Q: The target is peptide deformylase from Hyphomicrobiales: MTIRRILKFPHPDLRARAEVVTVFDDGLQQLVADLLDTMRDAPGIGITAPHVGVLKRVVVIELADGQGVRSYINPAIEWASDVLVRNMEGSVSMPGMNDEVERPAAIRIRYQDVSGTAQTQEADGLLAVCLQHEIDQLDGIFWLYRLSRLKRDRLIKRFEKQQRIQIA

The starting nanobody, numbered sequentially along its chain: QVQLQESGGGLVQAGGSLRLSCAASGSLSRFFAMGWYRQAPGKEREQVAGILRSGSTYYADSVKGRFTISRDNDTVYLQMNSLKPEDTAVYYCAAADAEGTYRRGDYDYWGQGTQVTVSS

This is the structural model for those sequences.
């Protein structure tokens, strides 16, 4: 199992749109396995291939909900509720930083599994928040750009100070 | 072809309760999401509650803790407690079809609405 290097904000690949996966082979399965190991090591509950510098539409999520690891290839939101909810969010690419982000309370997504088989899923709660966060990342929308400019600028300043303090 | 029919609206004093019902002319199992919207005079329509096929529920902040959405096999309910004058509106039931058109932020079928009036 391989721990991959997580790109840190403001790396430009965190603002890049990821490419559609068209080949569903052992390489994809290895990428998913590496993303899982990398996510657990960070730690995080969600990660994308772009977070490790691979610009492919691959998402891995693991929640403490008894449902195990979820993998999503080429996910897209096809429906979202008009009810919005606010949740604390953060990223493996900006450790130690979090703030409230407002998102639809419920969604329906279309995606492929690692075999390339088409799937749909309805989600609410933490799963819906995580899916929207990670799909944004596939679109080059880093989570802090969902915040007001004031909140975003404060977080960037805190993160930069944190990075200067860390020796390694 | 699907028809949604609301009932249970009326006049109630502030602090009171009402229970709205929404019956479908077919099986509710075809809908992956159902919800309640309201529209007060001169205001935009807003979703106040939703329920997924899984049974999971979600609420707008303005009604959280006071309203409860639920469903059985063929009916969706909205229990409205601790009603306030600002809850006065026409309430609409809405449903999103699992096999229907995919549209962001919208529902495929709507009821005709039921009036709720909360007097101070």
């Amino acid at each position: 199992m391989t721990i991959r290097r997580i790109l840190k904000f403001p790396h430009p690949d965190l603002r890049a749109r990821a490419e559609v996966v068209t080949v569903f082979d052992d390489g994809l399965q290895q990428l998913v396995a590496d993303l899982l190991d990398t996510m657990r090591d960070a730690p995080g509950i969600g990660i994308t291939a772009p977070h490790v510098g691979v610009l492919k539409r691959v998402v891995v999520i693991e929640l403490a909900d008894g449902q195990g690891v979820r993998s999503y290839i080429n996910p897209a939101i096809e429906w979202a509720s008009d009810v919005l909810v606010r949740n604390m969010e953060g990223s493996v690419s900006m450790p130690g930083m979090n703030d409230e982000v407002e998102r639809p309370a419920a969604i329906r997504i279309r995606y492929q599994d690692v075999s390339g088989t088409a799937q749909t899923q309805e989600a609410d709660g933490l799963l819906a928040v995580c899916l929207q966060h990670e799909i944004d990342q596939l679109d080059g929308i880093f989570w802090l750009y969902r915040l007001s400019r004031l909140k975003r600028d404060r977080l960037i300043k805190r993160f930069e100070k944190q990075q200067r303090i860390q020796i390694a | 072809q699907v028809q949604l029919q609301e009932s249970g609206g009326g006049l109630v004093q502030a602090g009171g309760s009402l229970r709205l019902s929404c019956a479908a002319s077919g099986s509710l199992s075809r809908f992956f999401a159902m919800g309640w919207y309201r529209q007060a005079p001169g205001k935009e329509r807003e979703q106040v509650a939703g329920i997924l096929r899984s049974g999971s529920t979600y609420y707008a902040d303005s009604v959280k803790g006071r309203f409860t959405i639920s469903r059985d096999n063929d009916t969706v309910y909205l229990q409205m407690n601790s009603l306030k004058p600002e809850d006065t509106a026409v309430y609409y039931c809405a449903a999103a079809d699992a096999e229907g058109t995919y549209r962001r932020g919208d529902y495929d079928y709507w009821g005709q609405g039921t009036q709720v009036t909360v007097s101070s």

A: Every structure and effect here is predicted, and none is measured.

Q: In which direction do the binder changes R53->Q and R104->Q shift affinity?

A: Sharply downward, by prediction, with no reliable placement on the target. R53 in CDR2 sits near the target's like-charged R108, and R104 in CDR3 has no lasting contact. Removing those charges looks harmless, so the contacts don't explain the loss.

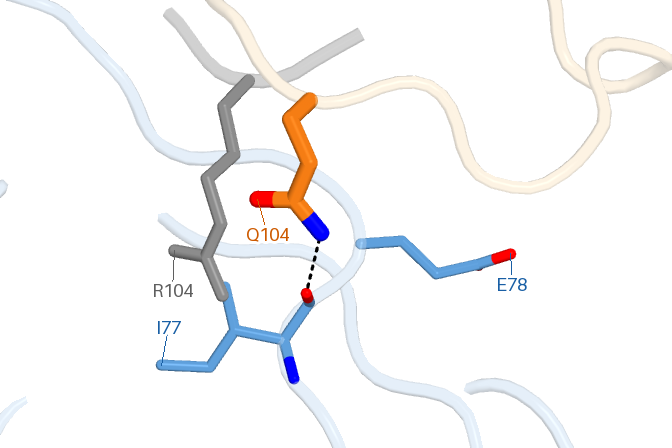
R104->Q near target I77 and E78, with the old side chain gray, the new one orange and target residues blue. Each close-up shows one of several predicted models, with close polar atoms joined by dashes; only those that persist from model to model count as bonds in the text.

Q: Would A33->S, L52->G and R53->F help or hurt?

A: Hurt badly, the predictions say, leaving the binding position uncertain. A33 in CDR1 rests against target W79, and L52 in CDR2 against target A106 and D124. Polar serine and tiny glycine may weaken that packing, though R53->F could also be responsible.

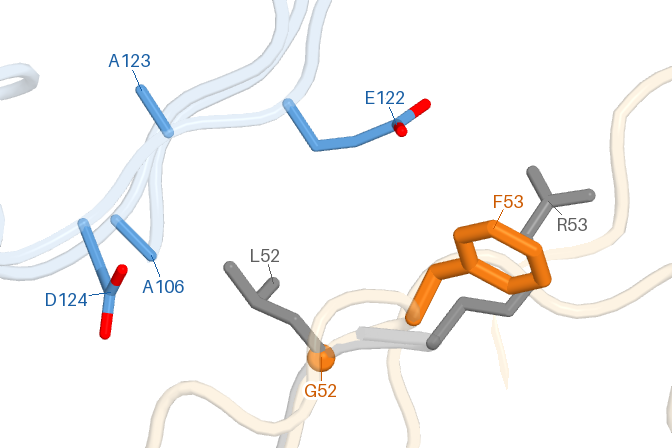
L52->G and R53->F, laid onto the earlier pose, with target A106, E122, A123 and D124.

Q: Do A33->V, Y58->F and T101->R loosen the binder's hold?

A: No, the predicted hold is firmer, and this becomes the current lead. V33 still meets target W79. In CDR2, F58 keeps tyrosine's contacts with target S81, V83, A105 and A106, a mostly nonpolar patch that may have no use for a hydroxyl. R101 in CDR3 newly reaches target R110, despite their like charges. No one change can take the credit.

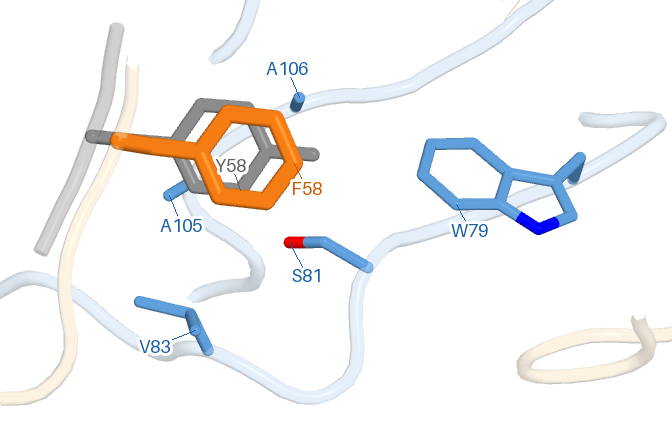
Y58->F with target W79, S81, V83, A105 and A106.

Q: How does a variant with V33->A, R101->T and R103->S fare against the current lead?

A: About equally in predicted binding, so the lead stays. A33 still touches target W79, T101 gives up target R110, and CDR3 position 103 only grazes the target either way. Undoing two earlier changes costs little, which hints that F58 matters most, unless S103 compensates.

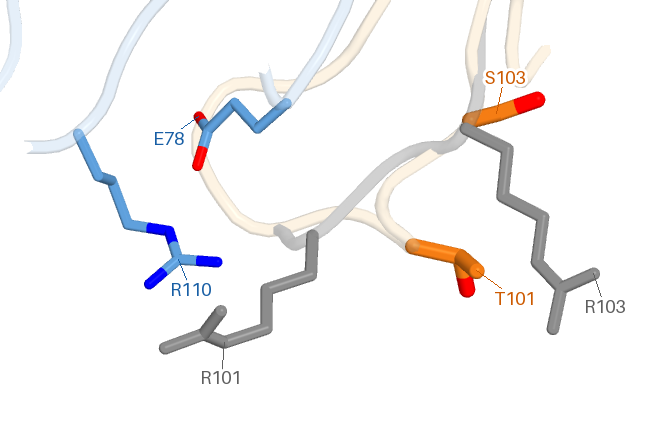
R103->S and R101->T with target E78 and R110.

Q: Which way do F32->I and T57->Y move affinity?

A: Predicted affinity drops steeply, and no clear binding arrangement emerges. F32 in CDR1 lies against target W79, R108 and E122, while T57 in CDR2 just brushes target D124. Losing the ring seems the likelier cause, but the bulky tyrosine may contribute.

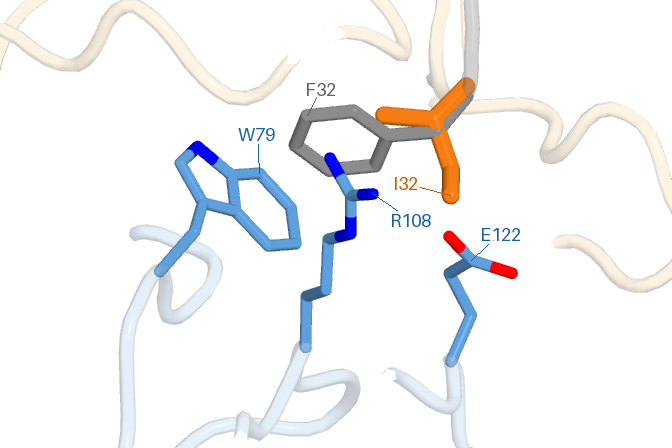
F32->I, laid onto the earlier pose, with target W79, R108 and E122.

Q: Do F32->R, Y102->K and R103->F help or hurt the interaction?

A: They are predicted to hurt greatly, and the binder cannot be placed with confidence. Y102 and R103 in CDR3 only skim target E78 and W79. Arginine at 32 would trade a well-seated ring for a positive charge beside target R108, a plausible culprit.

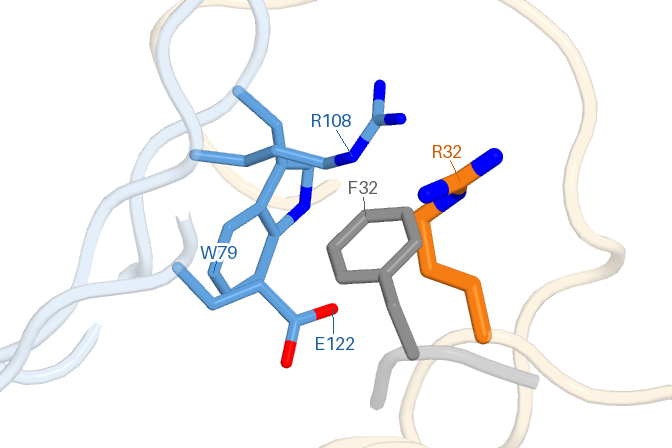
F32->R with target W79, R108 and E122.

Q: Does G105->S weaken the hold?

A: No, the modelled hold is about the same, and the lead is unchanged. In CDR3, glycine's backbone hydrogen bond with target A80 gives way to a bond from S105 to target D82, apparently an even trade.

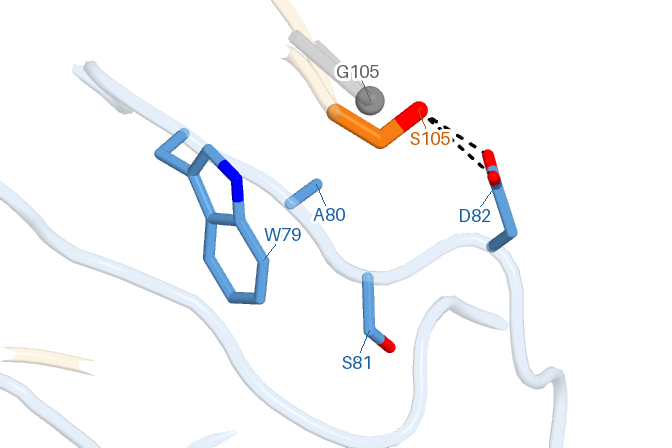
G105->S with target W79, A80, S81 and D82.

Q: How does the variant with F32->L and Y107->F compare?

A: It fares far worse in the predictions. L32 keeps the same target neighbors, and F107 in CDR3 still meets target W79. CDR2, however, gains contacts with target E122 while R53 loses the salt bridge it makes there in the lead. Binder L52 also leaves target D124, and F58 leaves target A105. Leucine may be a poor substitute for a flat ring, though the lost hydroxyl could matter too.

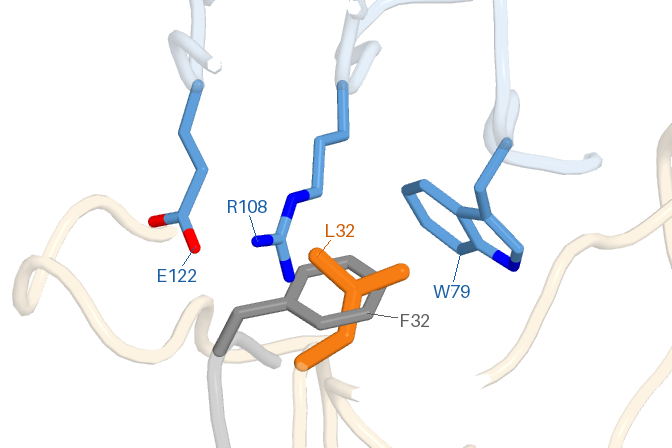
F32->L with target W79, R108 and E122.

Q: Where do F32->P, V33->G and R53->S take affinity?

A: Far downward, as computed, with no dependable fit. They strip away CDR1 side chains that cover target W79, along with R53's salt bridge to target E122. Proline and glycine may also reshape the loop.

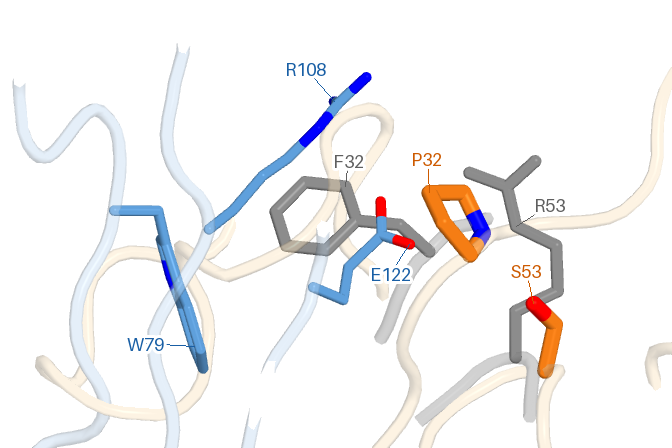
F32->P and R53->S, laid onto the earlier pose, with target W79, R108 and E122.

Q: Would R104->Y and G105->Y help or hurt?

A: Neither, by prediction, so they are not kept. Y104 extends arginine's contact with target A80 to I77 and W79. Y105 lies along target A80, S81 and D82 but gives up the backbone hydrogen bond. This stretch seems to tolerate bulk without rewarding it.

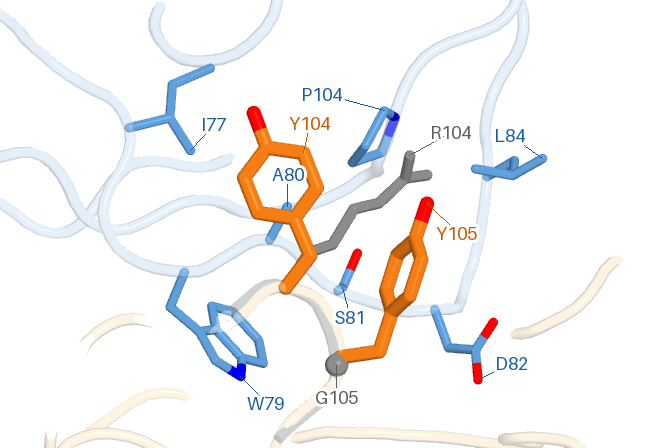
R104->Y and G105->Y with target I77, W79, A80, S81 and D82.

Q: Does Y102->R reduce the hold?

A: No, it is predicted to tighten it, making this the current lead. Where tyrosine only skims target E78 and W79, arginine forms a salt bridge with E78, and binder R104 gains contact with target I77. Matching an acidic neighbor with a positive charge plausibly explains the gain.

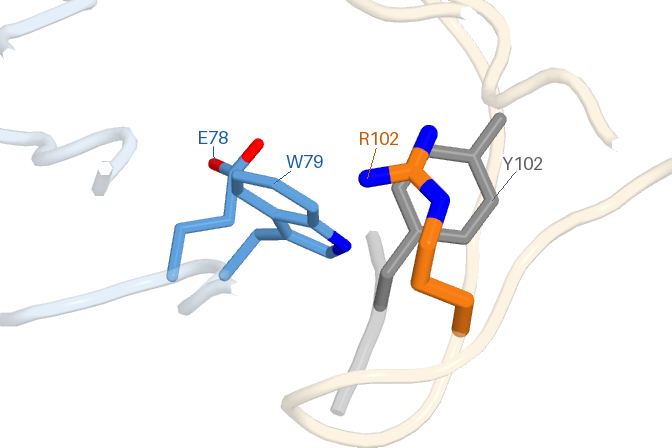
Y102->R with target E78 and W79.

Q: How does A96->Y fare against that lead?

A: Far worse in predicted binding. This CDR3 alanine makes no regular contact, whereas tyrosine reaches target W79. But the salt bridges from binder R53 to target E122 and binder R102 to target E78 disappear, as does R104's contact with target I77. The ring may crowd an already occupied space.

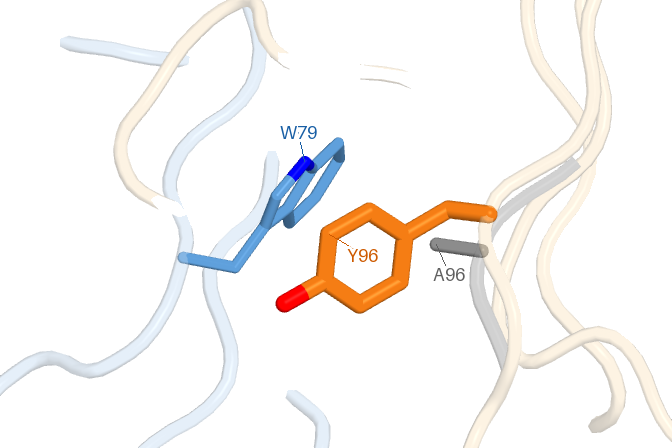
A96->Y with target W79.

Q: In which direction do R53->H, F58->L and Y107->L push affinity?

A: Strongly downward in the predictions, and the binder shifts position. H53 loses the bridge to target E122. L58 keeps target V83 and A106 but not S81 or A105, while L107 still touches target W79. Framework Y37 also lets go of target D82, and L52 of target A106. The shorter side chains may together leave the binder poorly seated.

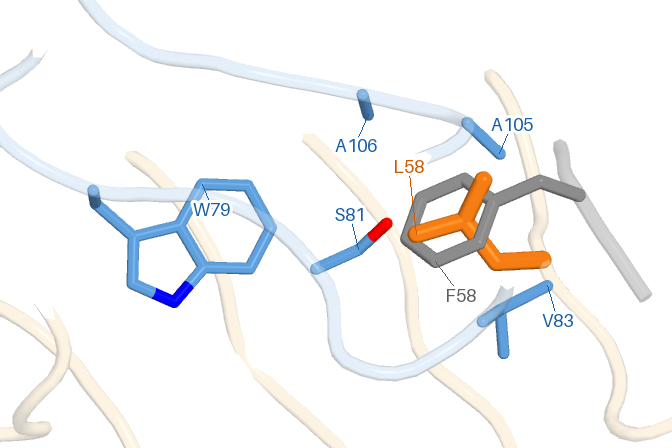
F58->L with target W79, S81, V83, A105 and A106.

Q: Would F32->R with F58->I help or hurt?

A: The pair is expected to hurt severely, with no trustworthy binding arrangement. One ring is removed from target W79, R108 and E122, and the other from the patch around target V83. Either loss might be enough.

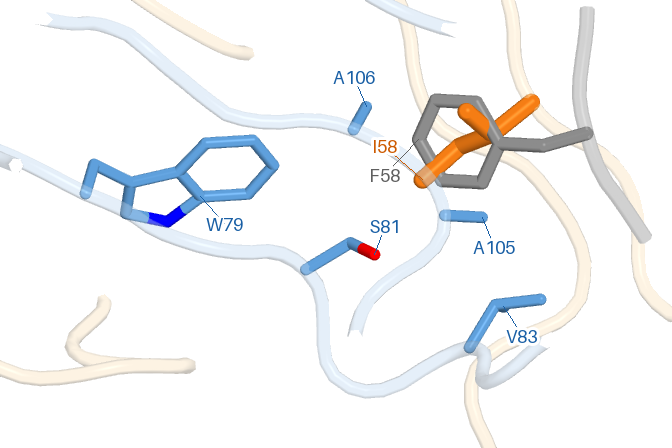
F58->I with target W79, S81, V83, A105 and A106.

Q: Does G100->E loosen the hold?

A: No, the predicted hold is essentially unaffected, and the lead stays. Neither residue at this CDR3 position engages the target consistently. Binder R102 loses its bridge to target E78 at no clear cost, so that bridge may not fully explain arginine's benefit.

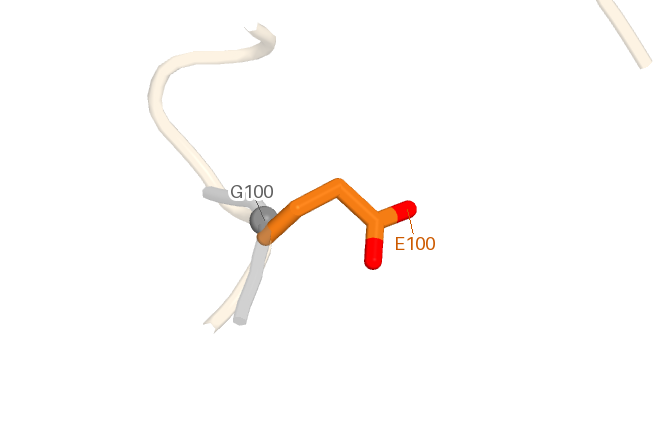
G100->E, with no target residue close enough to be drawn.

Q: How does the variant with R103->S and Y107->W fare?

A: Better in predicted binding, and it becomes the current lead. Position 103 stays clear of the target, and W107, like tyrosine, rests against target W79. Binder R104 loses contact with target I77. The broader ring may cover W79 more fully, but the two changes are not separated.

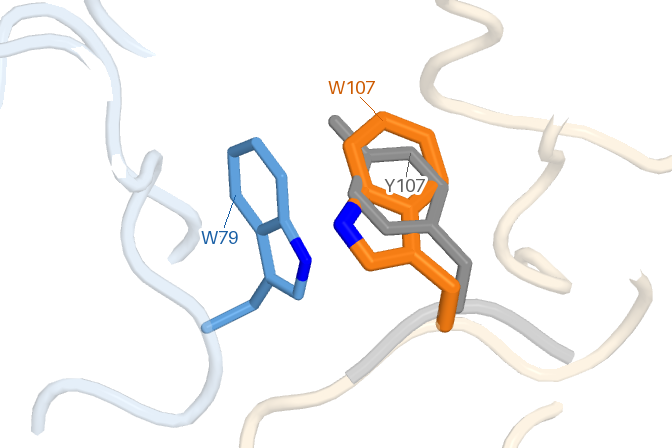
Y107->W with target W79.

Q: Which way do F58->H, G105->S and D106->L shift affinity?

A: Predicted affinity falls sharply, and the binder's placement becomes unclear. In this lead, G105 and D106 of CDR3 only graze the target around W79. S105 is tolerated in an earlier lead, so suspicion falls on polar histidine against the target's V83 patch, or on leucine disturbing CDR3.

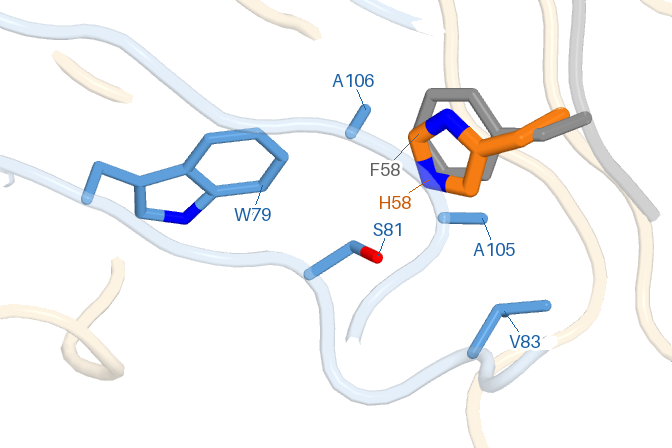
F58->H with target W79, S81, V83, A105 and A106.

Q: Would F32->V help or hurt?

A: Hurt heavily, by prediction, with no convincing fit left. As a lone change, it shows that position 32 matters in itself. Small, branched valine presumably cannot span target W79, R108 and E122 as the ring does, consistent with every other replacement here.

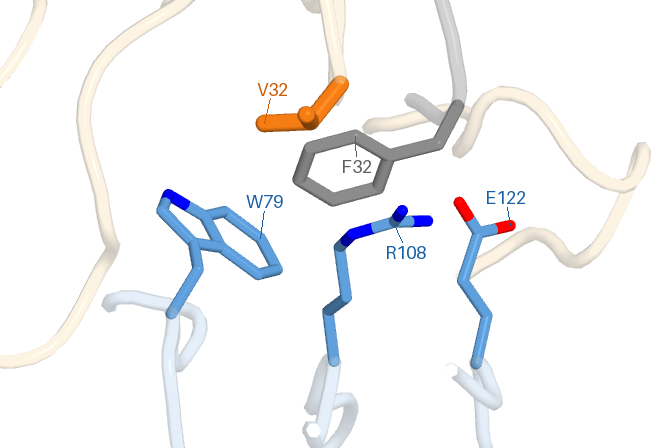
F32->V with target W79, R108 and E122.

Q: Which design comes out best overall?

A: The one carrying A33->V, Y58->F, T101->R, Y102->R, R103->S and Y107->W. It is predicted to bind far better than the start, with a confidently modelled interface: QVQLQESGGGLVQAGGSLRLSCAASGSLSRFFVMGWYRQAPGKEREQVAGILRSGSTFYADSVKGRFTISRDNDTVYLQMNSLKPEDTAVYYCAAADAEGRRSRGDWDYWGQGTQVTVSS

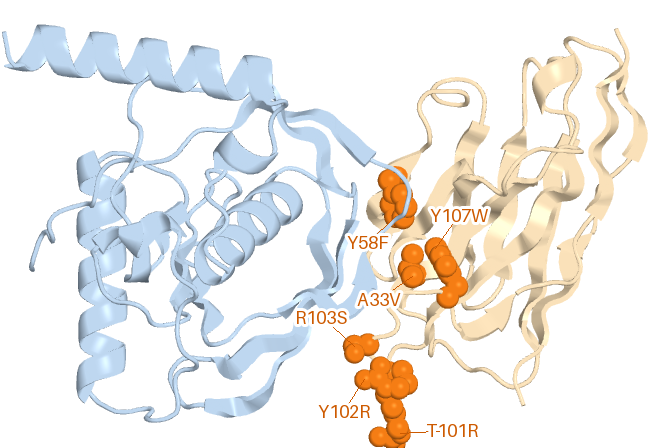
The whole final complex, with the target pale blue, the binder pale orange and side chains that differ from the start as orange spheres.

Q: What does this target want from a binder?

A: The predictions favor aromatic rings on two patches. On the target's strands, W79 is covered by binder F32, V33 and W107, with F32 also reaching target R108 and E122. Phenylalanine at 32 has the clearest support, while 33 accepts alanine or valine. On the patch formed by target S81, V83, A105 and A106, phenylalanine at 58 is favored. Variants with leucine, isoleucine or histidine there fare far worse, though always alongside other changes.

Polar contacts surround this core. Binder R53 pairs with target E122, and framework D61 with target R86. Framework Y37 and Q47 hydrogen-bond to the target loop at D82 and V83, and the backbone of binder A98 to target R108. Arginine is favored at 102, although its bridge to target E78 is not a firm feature of the final interface.

Binder positions 100, 101 and 103 to 105 appear more forgiving. The predictions argue against losing the rings at 32 or 58, adding bulk at 96 and, less certainly, replacing R53.